The target is a putative lipoprotein from Flavobacteriaceae. Its site combines a short stretch of helix, neighbouring strands and several loops. The binder is a 64-residue minibinder that faces this site with two helices.

Target sequence: MKKYLLLFLVISFLTSCGSDNLSNSKAEDIVTDCLAANPEQRTARFRIGKATFTKQDYDQELLQKYLKLADEDYLEMELVREITKGWQKGSKEYAIKLTEKSLEFMEEVPEKEGNATAKTFQYEVGEVLEVHETPATNTAEVKVNFKAVDITPFAIFSKKDPTEFWVKKLQFSKTSNGWKYCDNF

Starting binder: QSPLLFNEALAEQVRQYQDFLQHLEDRGVDDEEEIQERFREFMRQLGEDFTPEQLAALLAYIQQ

Predicted starting complex, target first:
Amino acid sequence: MKKYLLLFLVISFLTSCGSDNLSNSKAEDIVTDCLAANPEQRTARFRIGKATFTKQDYDQELLQKYLKLADEDYLEMELVREITKGWQKGSKEYAIKLTEKSLEFMEEVPEKEGNATAKTFQYEVGEVLEVHETPATNTAEVKVNFKAVDITPFAIFSKKDPTEFWVKKLQFSKTSNGWKYCDNF
Amino acid sequence: QSPLLFNEALAEQVRQYQDFLQHLEDRGVDDEEEIQERFREFMRQLGEDFTPEQLAALLAYIQQ
């Protein structure tokens, strides 16, 4: 008795012609992959050790940020003296120390006094708002709304408010390997 | 206390001015409008301890 084994391999070549256009979704993926490869860790510098706070509004605003961190146990602050003479009369001098709780956020800590560097937040892609292609130059301008993530207590020292929109225009280039972006962020 | 001599007053004012400049640097103040506002406040505070003639000598020193 003959055994017949019929094996039909149907190889379906599904040719997917992807669009050469830069969609919002593709632009988002490209920026997200760039940030994943090179995270944009933001930092802030602030003084520890002895620091003098004048009665001027700028220094009082800064003092309130320090006092908030001290209240949350990220700093120890001790009033050392009040200045009684000269242009700084009425200013308060503090001795400022990092607590153990703060150390996970530090990138640089001076041995005694000076500027410490703390992690504040990272940016990630929030939303791609616009894509404007210029076919003549094989480029696109991509308007992206970035959001702050991994916000630390030390974000209070950041010049940028992490709760506000941060919108940037990014320049993409079309290459033989597709659309590319990964510039200095 | 004995009145300060004019040269001693200028020397003290210059020392306080240098201390003020160091404070601006330590705080990272680099905005020109903010620097001018802080300088006006510095001069106002300095005027509590020095005469108008002595302040004028400091201003002349700063501008040379």

All structures and binding effects here are model predictions, and experiments could show otherwise. Each round makes one substitution in the template, meaning the best binder so far, and is compared with it.

## Round 1: Arg38→Lys

Arg38, in the binder's second helix, rests against the target's Tyr58. When Arg38→Lys is applied, binding is expected to weaken. The model cannot place the variant with confidence. Lysine keeps the charge, so arginine's reach or its flat guanidinium group may be what matters.

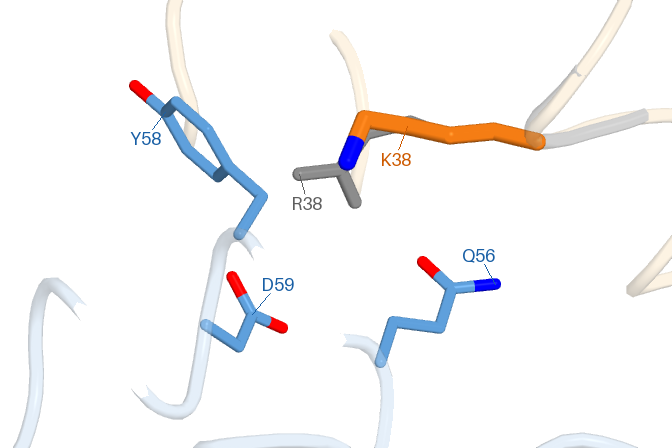
Arg38→Lys, laid onto the template's pose near Gln56, Tyr58 and Asp59, with the old side chain gray, the new one orange and target residues blue. Only one of the repeated predictions is pictured each time, with dashes for its possible hydrogen bonds; a bond that most other predictions lack is treated as absent in the text.

## Round 2: His23→Arg

His23, in the binder's first helix, hydrogen-bonds to the target's Asp59 and leans on its Trp87. What His23→Arg does is reduce predicted binding. No reliable arrangement of the complex emerges. Arginine could in principle pair with an aspartate, but a compact polar ring probably fits this spot better.

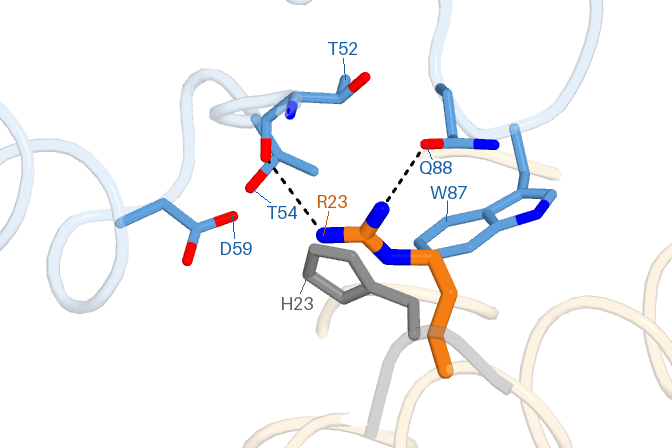
His23→Arg, with the target's Thr52, Thr54, Asp59, Trp87 and Gln88.

## Round 3: Phe20→Ile

Phe20, in the binder's first helix, lies against the target's Trp87. The modeled complex suggests that Phe20→Ile leaves binding about the same, and the template stays. Isoleucine still meets Trp87, so a nonpolar side chain may suffice without being aromatic. Nearby contacts trade off: binder Asp19 settles against Trp87, for example, while Gln16 loses its hydrogen bond to that residue's backbone.

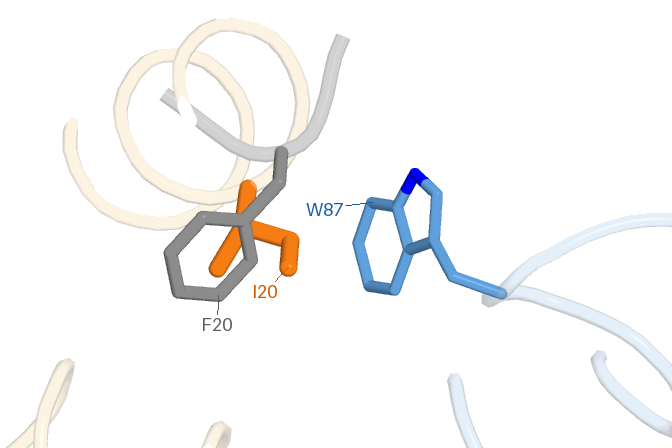
Phe20→Ile, beside the target's Trp87.

## Round 4: Glu34→Phe

Glu34, early in the binder's second helix, only grazes the target's Tyr58. With Glu34→Phe, the predicted grip loosens. The binder's placement becomes uncertain, so there are no new contacts to explain the loss. A nearby tyrosine is apparently not enough to make an aromatic ring useful.

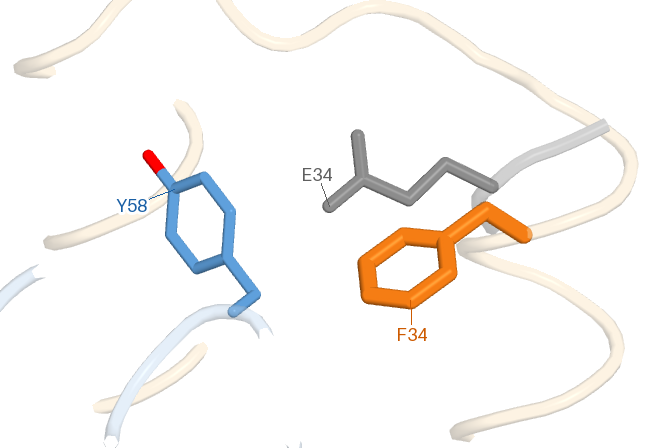
Glu34→Phe, near the target's Tyr58.

## Round 5: Asp19→Pro

Asp19, midway along the binder's first helix, hydrogen-bonds to the target's Trp87. The Asp19→Pro variant is predicted to bind less tightly than the template. The model finds no dependable way to dock it. Proline lacks a backbone amide hydrogen and likely distorts the helix that presents binder residues Gln16, Phe20 and His23.

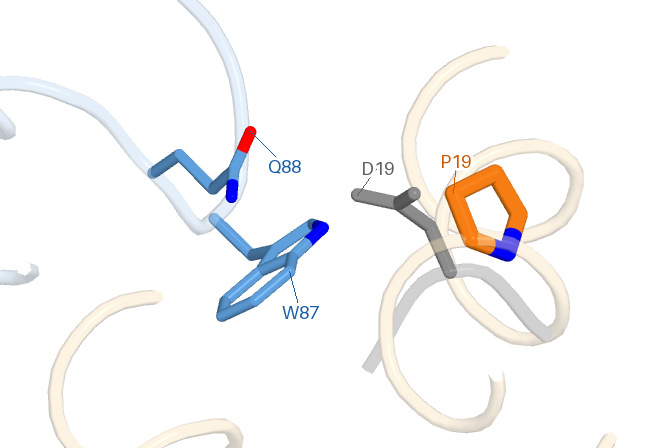
Asp19→Pro, with the target's Trp87 and Gln88.

## Round 6: Phe42→Ala

Phe42, in the binder's second helix, presses against the target's Trp87. Given Phe42→Ala, computed binding drops. The complex is no longer confidently modeled. Trimming the ring to a methyl group probably removes nonpolar surface from beside the tryptophan, and may also loosen the packing between the binder's helices.

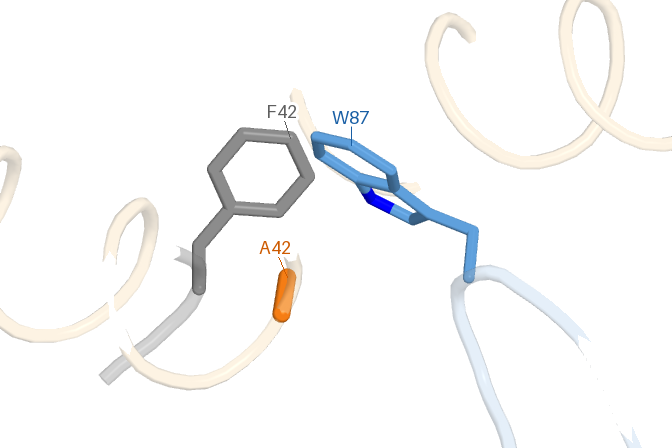
Phe42→Ala, beside the target's Trp87.

## Round 7: Arg38→Phe

The template still has Arg38 against the target's Tyr58. When Arg38→Phe is applied, the hold on the target should weaken, by the model's estimate. As with lysine, the binding position is unresolved. Neither charge alone nor a flat group alone replaces arginine, which suggests that its combination of length, shape and polarity counts.

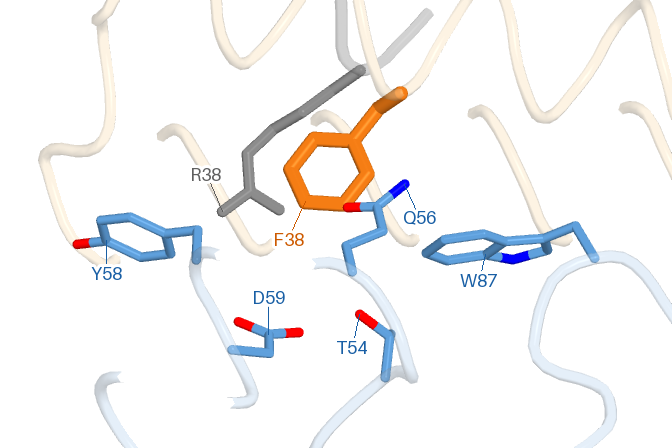
Arg38→Phe, laid onto the template's pose near the target's Thr54, Gln56, Tyr58, Asp59 and Trp87.

## Round 8: Leu4→Glu

Leu4 sits in a loop near the binder's N-terminus and makes no lasting contact with the target. Leu4→Glu leaves predicted binding essentially as it was, and is not kept. The glutamate does not engage the target either, which probably explains why so different a side chain is tolerated.

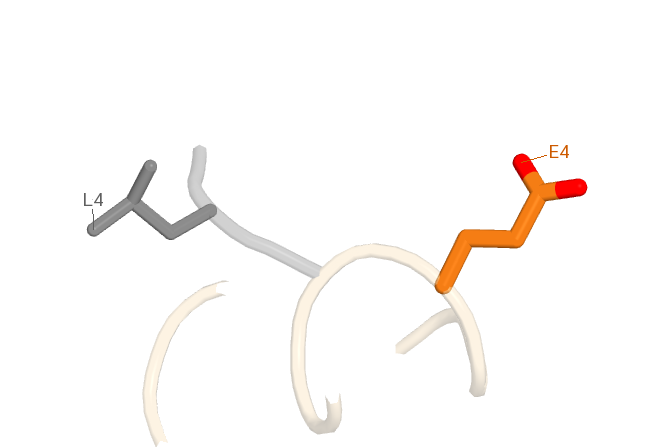
Leu4→Glu, with the template laid onto the variant's pose and no target residue close enough to draw.

## Round 9: Asp19→Arg

Binder Asp19 still forms its hydrogen bond to the target's Trp87. The modeled complex suggests that Asp19→Arg tightens binding, and this variant becomes the template.

Arg19 itself only brushes Trp87. The gains lie elsewhere in the binder: His23 now meets the target's Thr54, and Arg38 lies against its Gln56 and adds a hydrogen bond involving the backbone. The benefit seems indirect, perhaps because arginine favors a helix more than aspartate does. That would also fit the proline result.

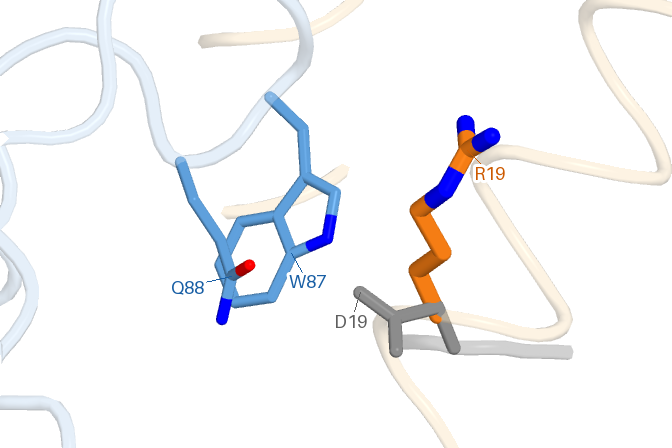
Asp19→Arg, with the target's Trp87 and Gln88.

## Round 10: His23→Val

Binder His23 now touches the target's Thr54 and Trp87 and hydrogen-bonds to its Asp59. After His23→Val, the computed grip is looser. The binder shifts, leaving valine only a glancing contact with the target's Arg47. Binder Gln16 also leaves the target's Gly86, and Arg38 leaves its Gln56. With both a long cation and a small hydrophobe faring worse, histidine's pairing of a ring with a hydrogen bond looks important.

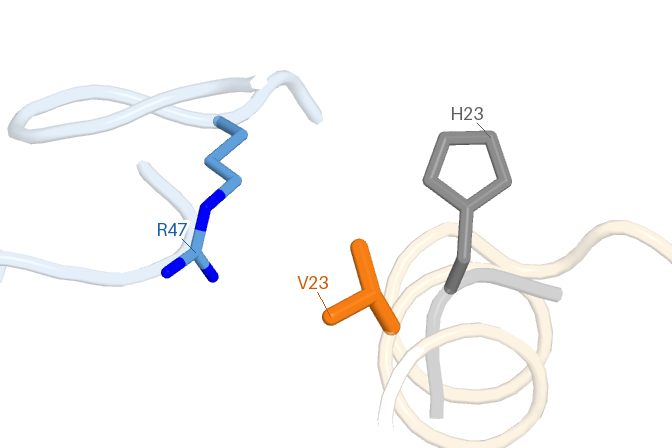
His23→Val, with the template laid onto the variant's pose, near the target's Arg47.

## Round 11: Arg27→Asp

Arg27, at the end of the binder's first helix, lies against the target's Arg47 and Leu62 and hydrogen-bonds to the backbone of its Thr52. The Arg27→Asp variant is expected to bind less tightly than the template. The new carboxylate sits close to the target's Asp59, and binder Glu34 and Glu37 lose touch with its Tyr58. Charge repulsion and lost packing are the likely causes.

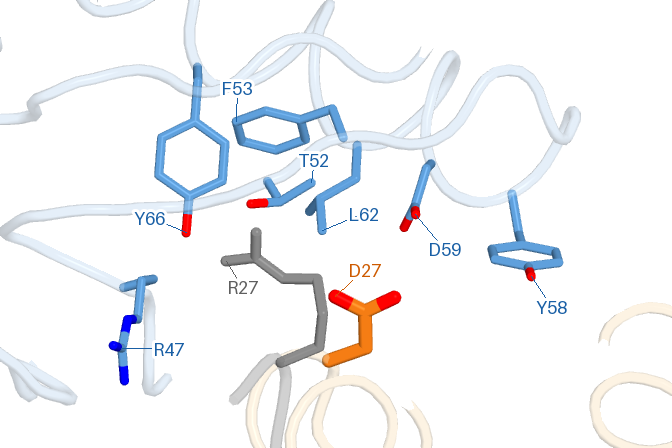
Arg27→Asp, among the target's Arg47, Thr52, Phe53, Tyr58, Asp59, Leu62 and Tyr66.

## Round 12: Arg27→Phe

Binder Arg27 again starts against the target's Arg47, Leu62 and Thr52 backbone. Given Arg27→Phe, predicted binding rises sharply, and the substitution is carried forward.

The ring nestles among the target's Arg47, Ala51, Thr52, Phe53 and Leu62. This patch appears to reward nonpolar bulk more than a hydrogen bond. Phenylalanine fills it without placing a positive charge beside Arg47, as arginine does, or a negative one beside Asp59, as aspartate does.

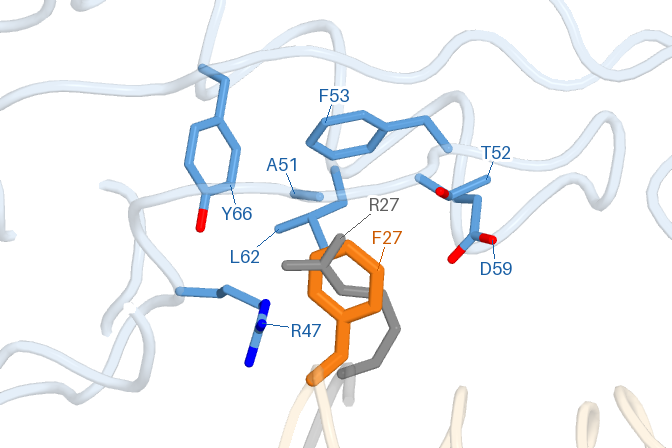
Arg27→Phe, among the target's Arg47, Ala51, Thr52, Phe53, Asp59, Leu62 and Tyr66.

## Round 13: Glu34→Lys

In the current template, Glu34 rests on the target's Tyr58. When Glu34→Lys is applied, binding is expected to weaken greatly. Lysine finds no stable partner, and binder Glu37 also comes off Tyr58. Binder His23 trades its contact with the target's Thr54 for a hydrogen bond to the Thr52 backbone. These changes suggest that Glu34 helps seat the binder along the tyrosine.

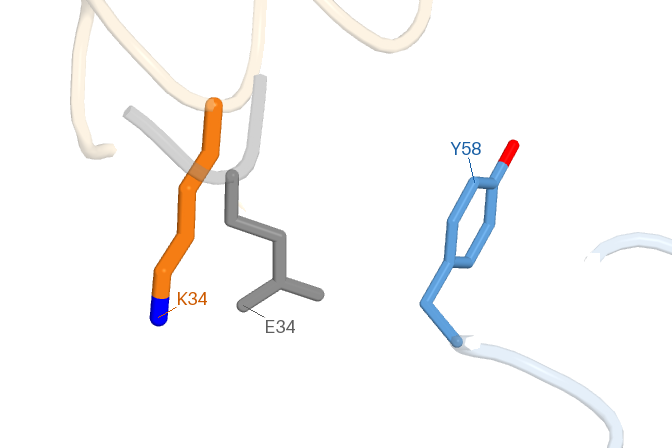
Glu34→Lys, near the target's Tyr58.

## Round 14: Glu48→Lys

Glu48, late in the binder's second helix, forms a salt bridge with the target's Lys89. What Glu48→Lys does is lower the computed affinity. The new lysine stays clear of the target, and binder Arg38 loses its contacts with Gln56, although Gln45 gains one with Trp87. Replacing an attractive charge pair with two positive charges is the probable cost.

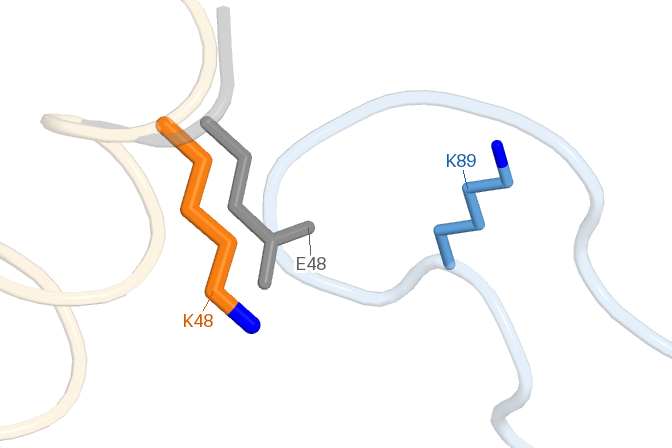
Glu48→Lys, near the target's Lys89.

## Round 15: Asp30→Ser

Asp30, in the loop between the binder's interface helices, makes a salt bridge with the target's Lys159. The modeled complex suggests that Asp30→Ser hardly changes binding, so the template keeps aspartate. Serine makes no persistent contact. The lost bridge seems to be worth little, perhaps because water competes for charges at the rim of the site.

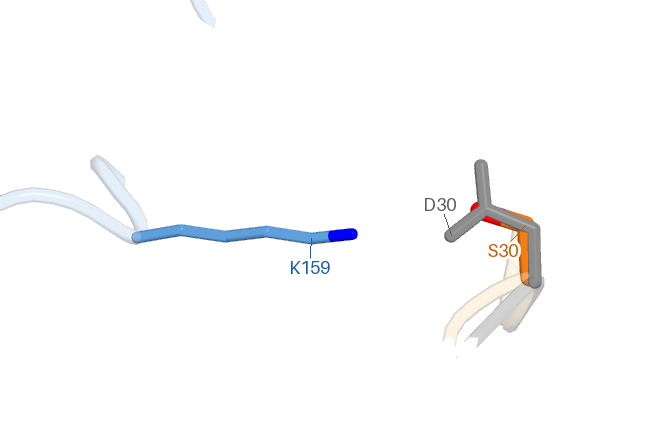
Asp30→Ser, near the target's Lys159.

## Round 16: Glu34→Leu

Binder Glu34 remains against the target's Tyr58. With Glu34→Leu, the predicted grip is much looser. Leucine does not hold on to the target, binder Glu37 again leaves Tyr58, and Asp30 loses its bridge to the target's Lys159. New hydrogen bonds from binder His23 and Glu41 evidently do not compensate. Aromatic, positive and aliphatic replacements all fare worse, pointing to a need for the carboxylate, though the contacts do not show why.

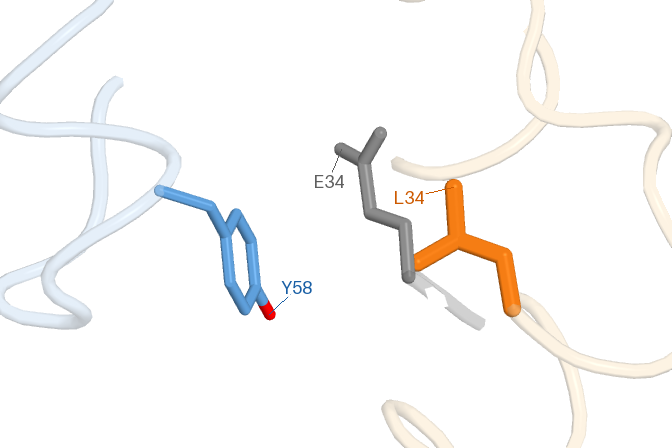
Glu34→Leu, near the target's Tyr58.

## Round 17: Gln16→Trp

Gln16, in the binder's first helix, touches the target's Gly86 and hydrogen-bonds to the backbone of its Trp87. The Gln16→Trp variant is predicted to bind far less tightly than the template. The indole lies against both residues, but the hydrogen bond is gone, as is the salt bridge from binder Glu48 to the target's Lys89. This loop probably needs a slim polar partner more than added bulk.

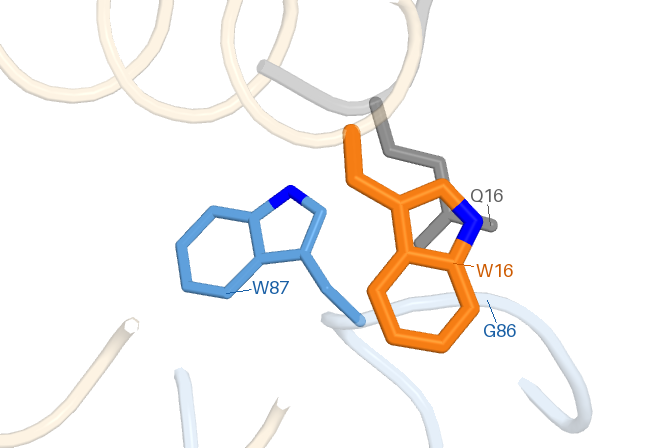
Gln16→Trp, with the target's Gly86 and Trp87.

## Round 18: Glu41→Phe

Glu41, in the binder's second helix, lies against the target's Gln56. Given Glu41→Phe, modeled binding rises, and the variant becomes the template.

The ring spans the target's Thr54, Lys55, Gln56 and Trp87. Binder Gln45 now rests on Trp87 and hydrogen-bonds to its backbone, and His23 gains a hydrogen bond to the target's Gln88. In exchange, His23 leaves Thr54 and Arg38 leaves Gln56. The gain likely comes from one broad side chain bridging two target loops.

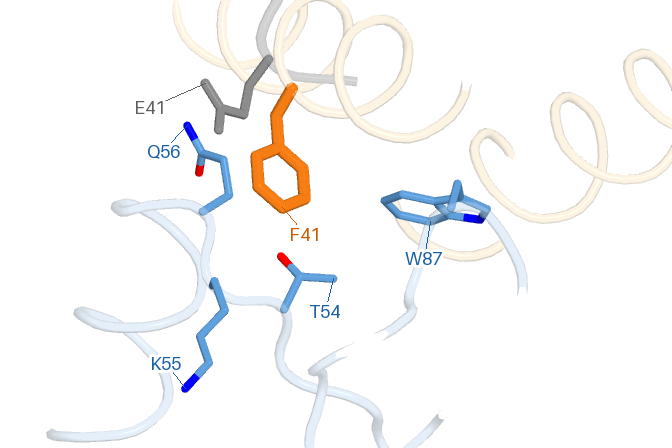
Glu41→Phe, with the target's Thr54, Lys55, Gln56 and Trp87.

## The resulting binder

The best design overall carries Asp19→Arg, Arg27→Phe and Glu41→Phe. It is predicted to bind far better than the starting binder, and its interface is modeled with confidence.

Final binder: QSPLLFNEALAEQVRQYQRFLQHLEDFGVDDEEEIQERFRFFMRQLGEDFTPEQLAALLAYIQQ

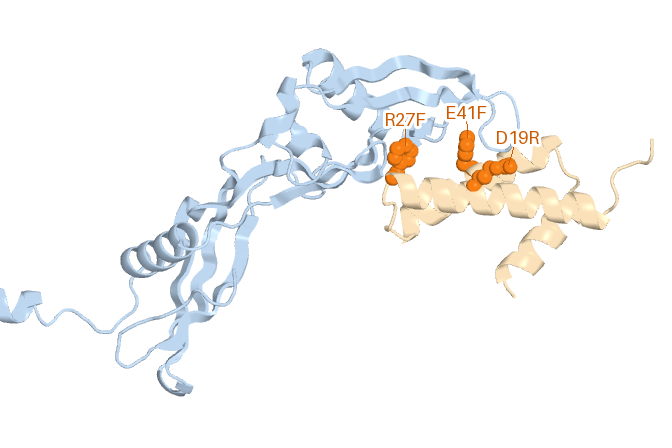
The whole final complex, with the target pale blue, the binder pale orange and the side chains that differ from the start as orange spheres.

## What the target favors

The predictions favor nonpolar contact in two places. One is the target's patch of Arg47, Ala51, Thr52, Phe53 and Leu62, where phenylalanine at binder position 27 gives the largest computed gain. The other is the target's Trp87, flanked by binder Phe20, Phe41 and Phe42. Isoleucine serves about as well at position 20, while position 42 appears to need bulk.

Around these, the model prefers specific polar residues on the binder: Gln16 for the backbone of the target's Trp87, His23 for its Asp59 and Gln88, Glu34 and Arg38 along its Tyr58, and Glu48 opposite its Lys89. Arginine is favored at binder position 19 despite little direct contact, and positions 4 and 30 tolerate the changes tried.

The predictions argue against proline in the first helix, an acid at position 27 near the target's Asp59, and a positive charge facing its Lys89. They also argue against adding aromatic rings indiscriminately: rings help at binder positions 27 and 41, where they reach several target residues at once, but lower predicted binding at 16, 34 and 38.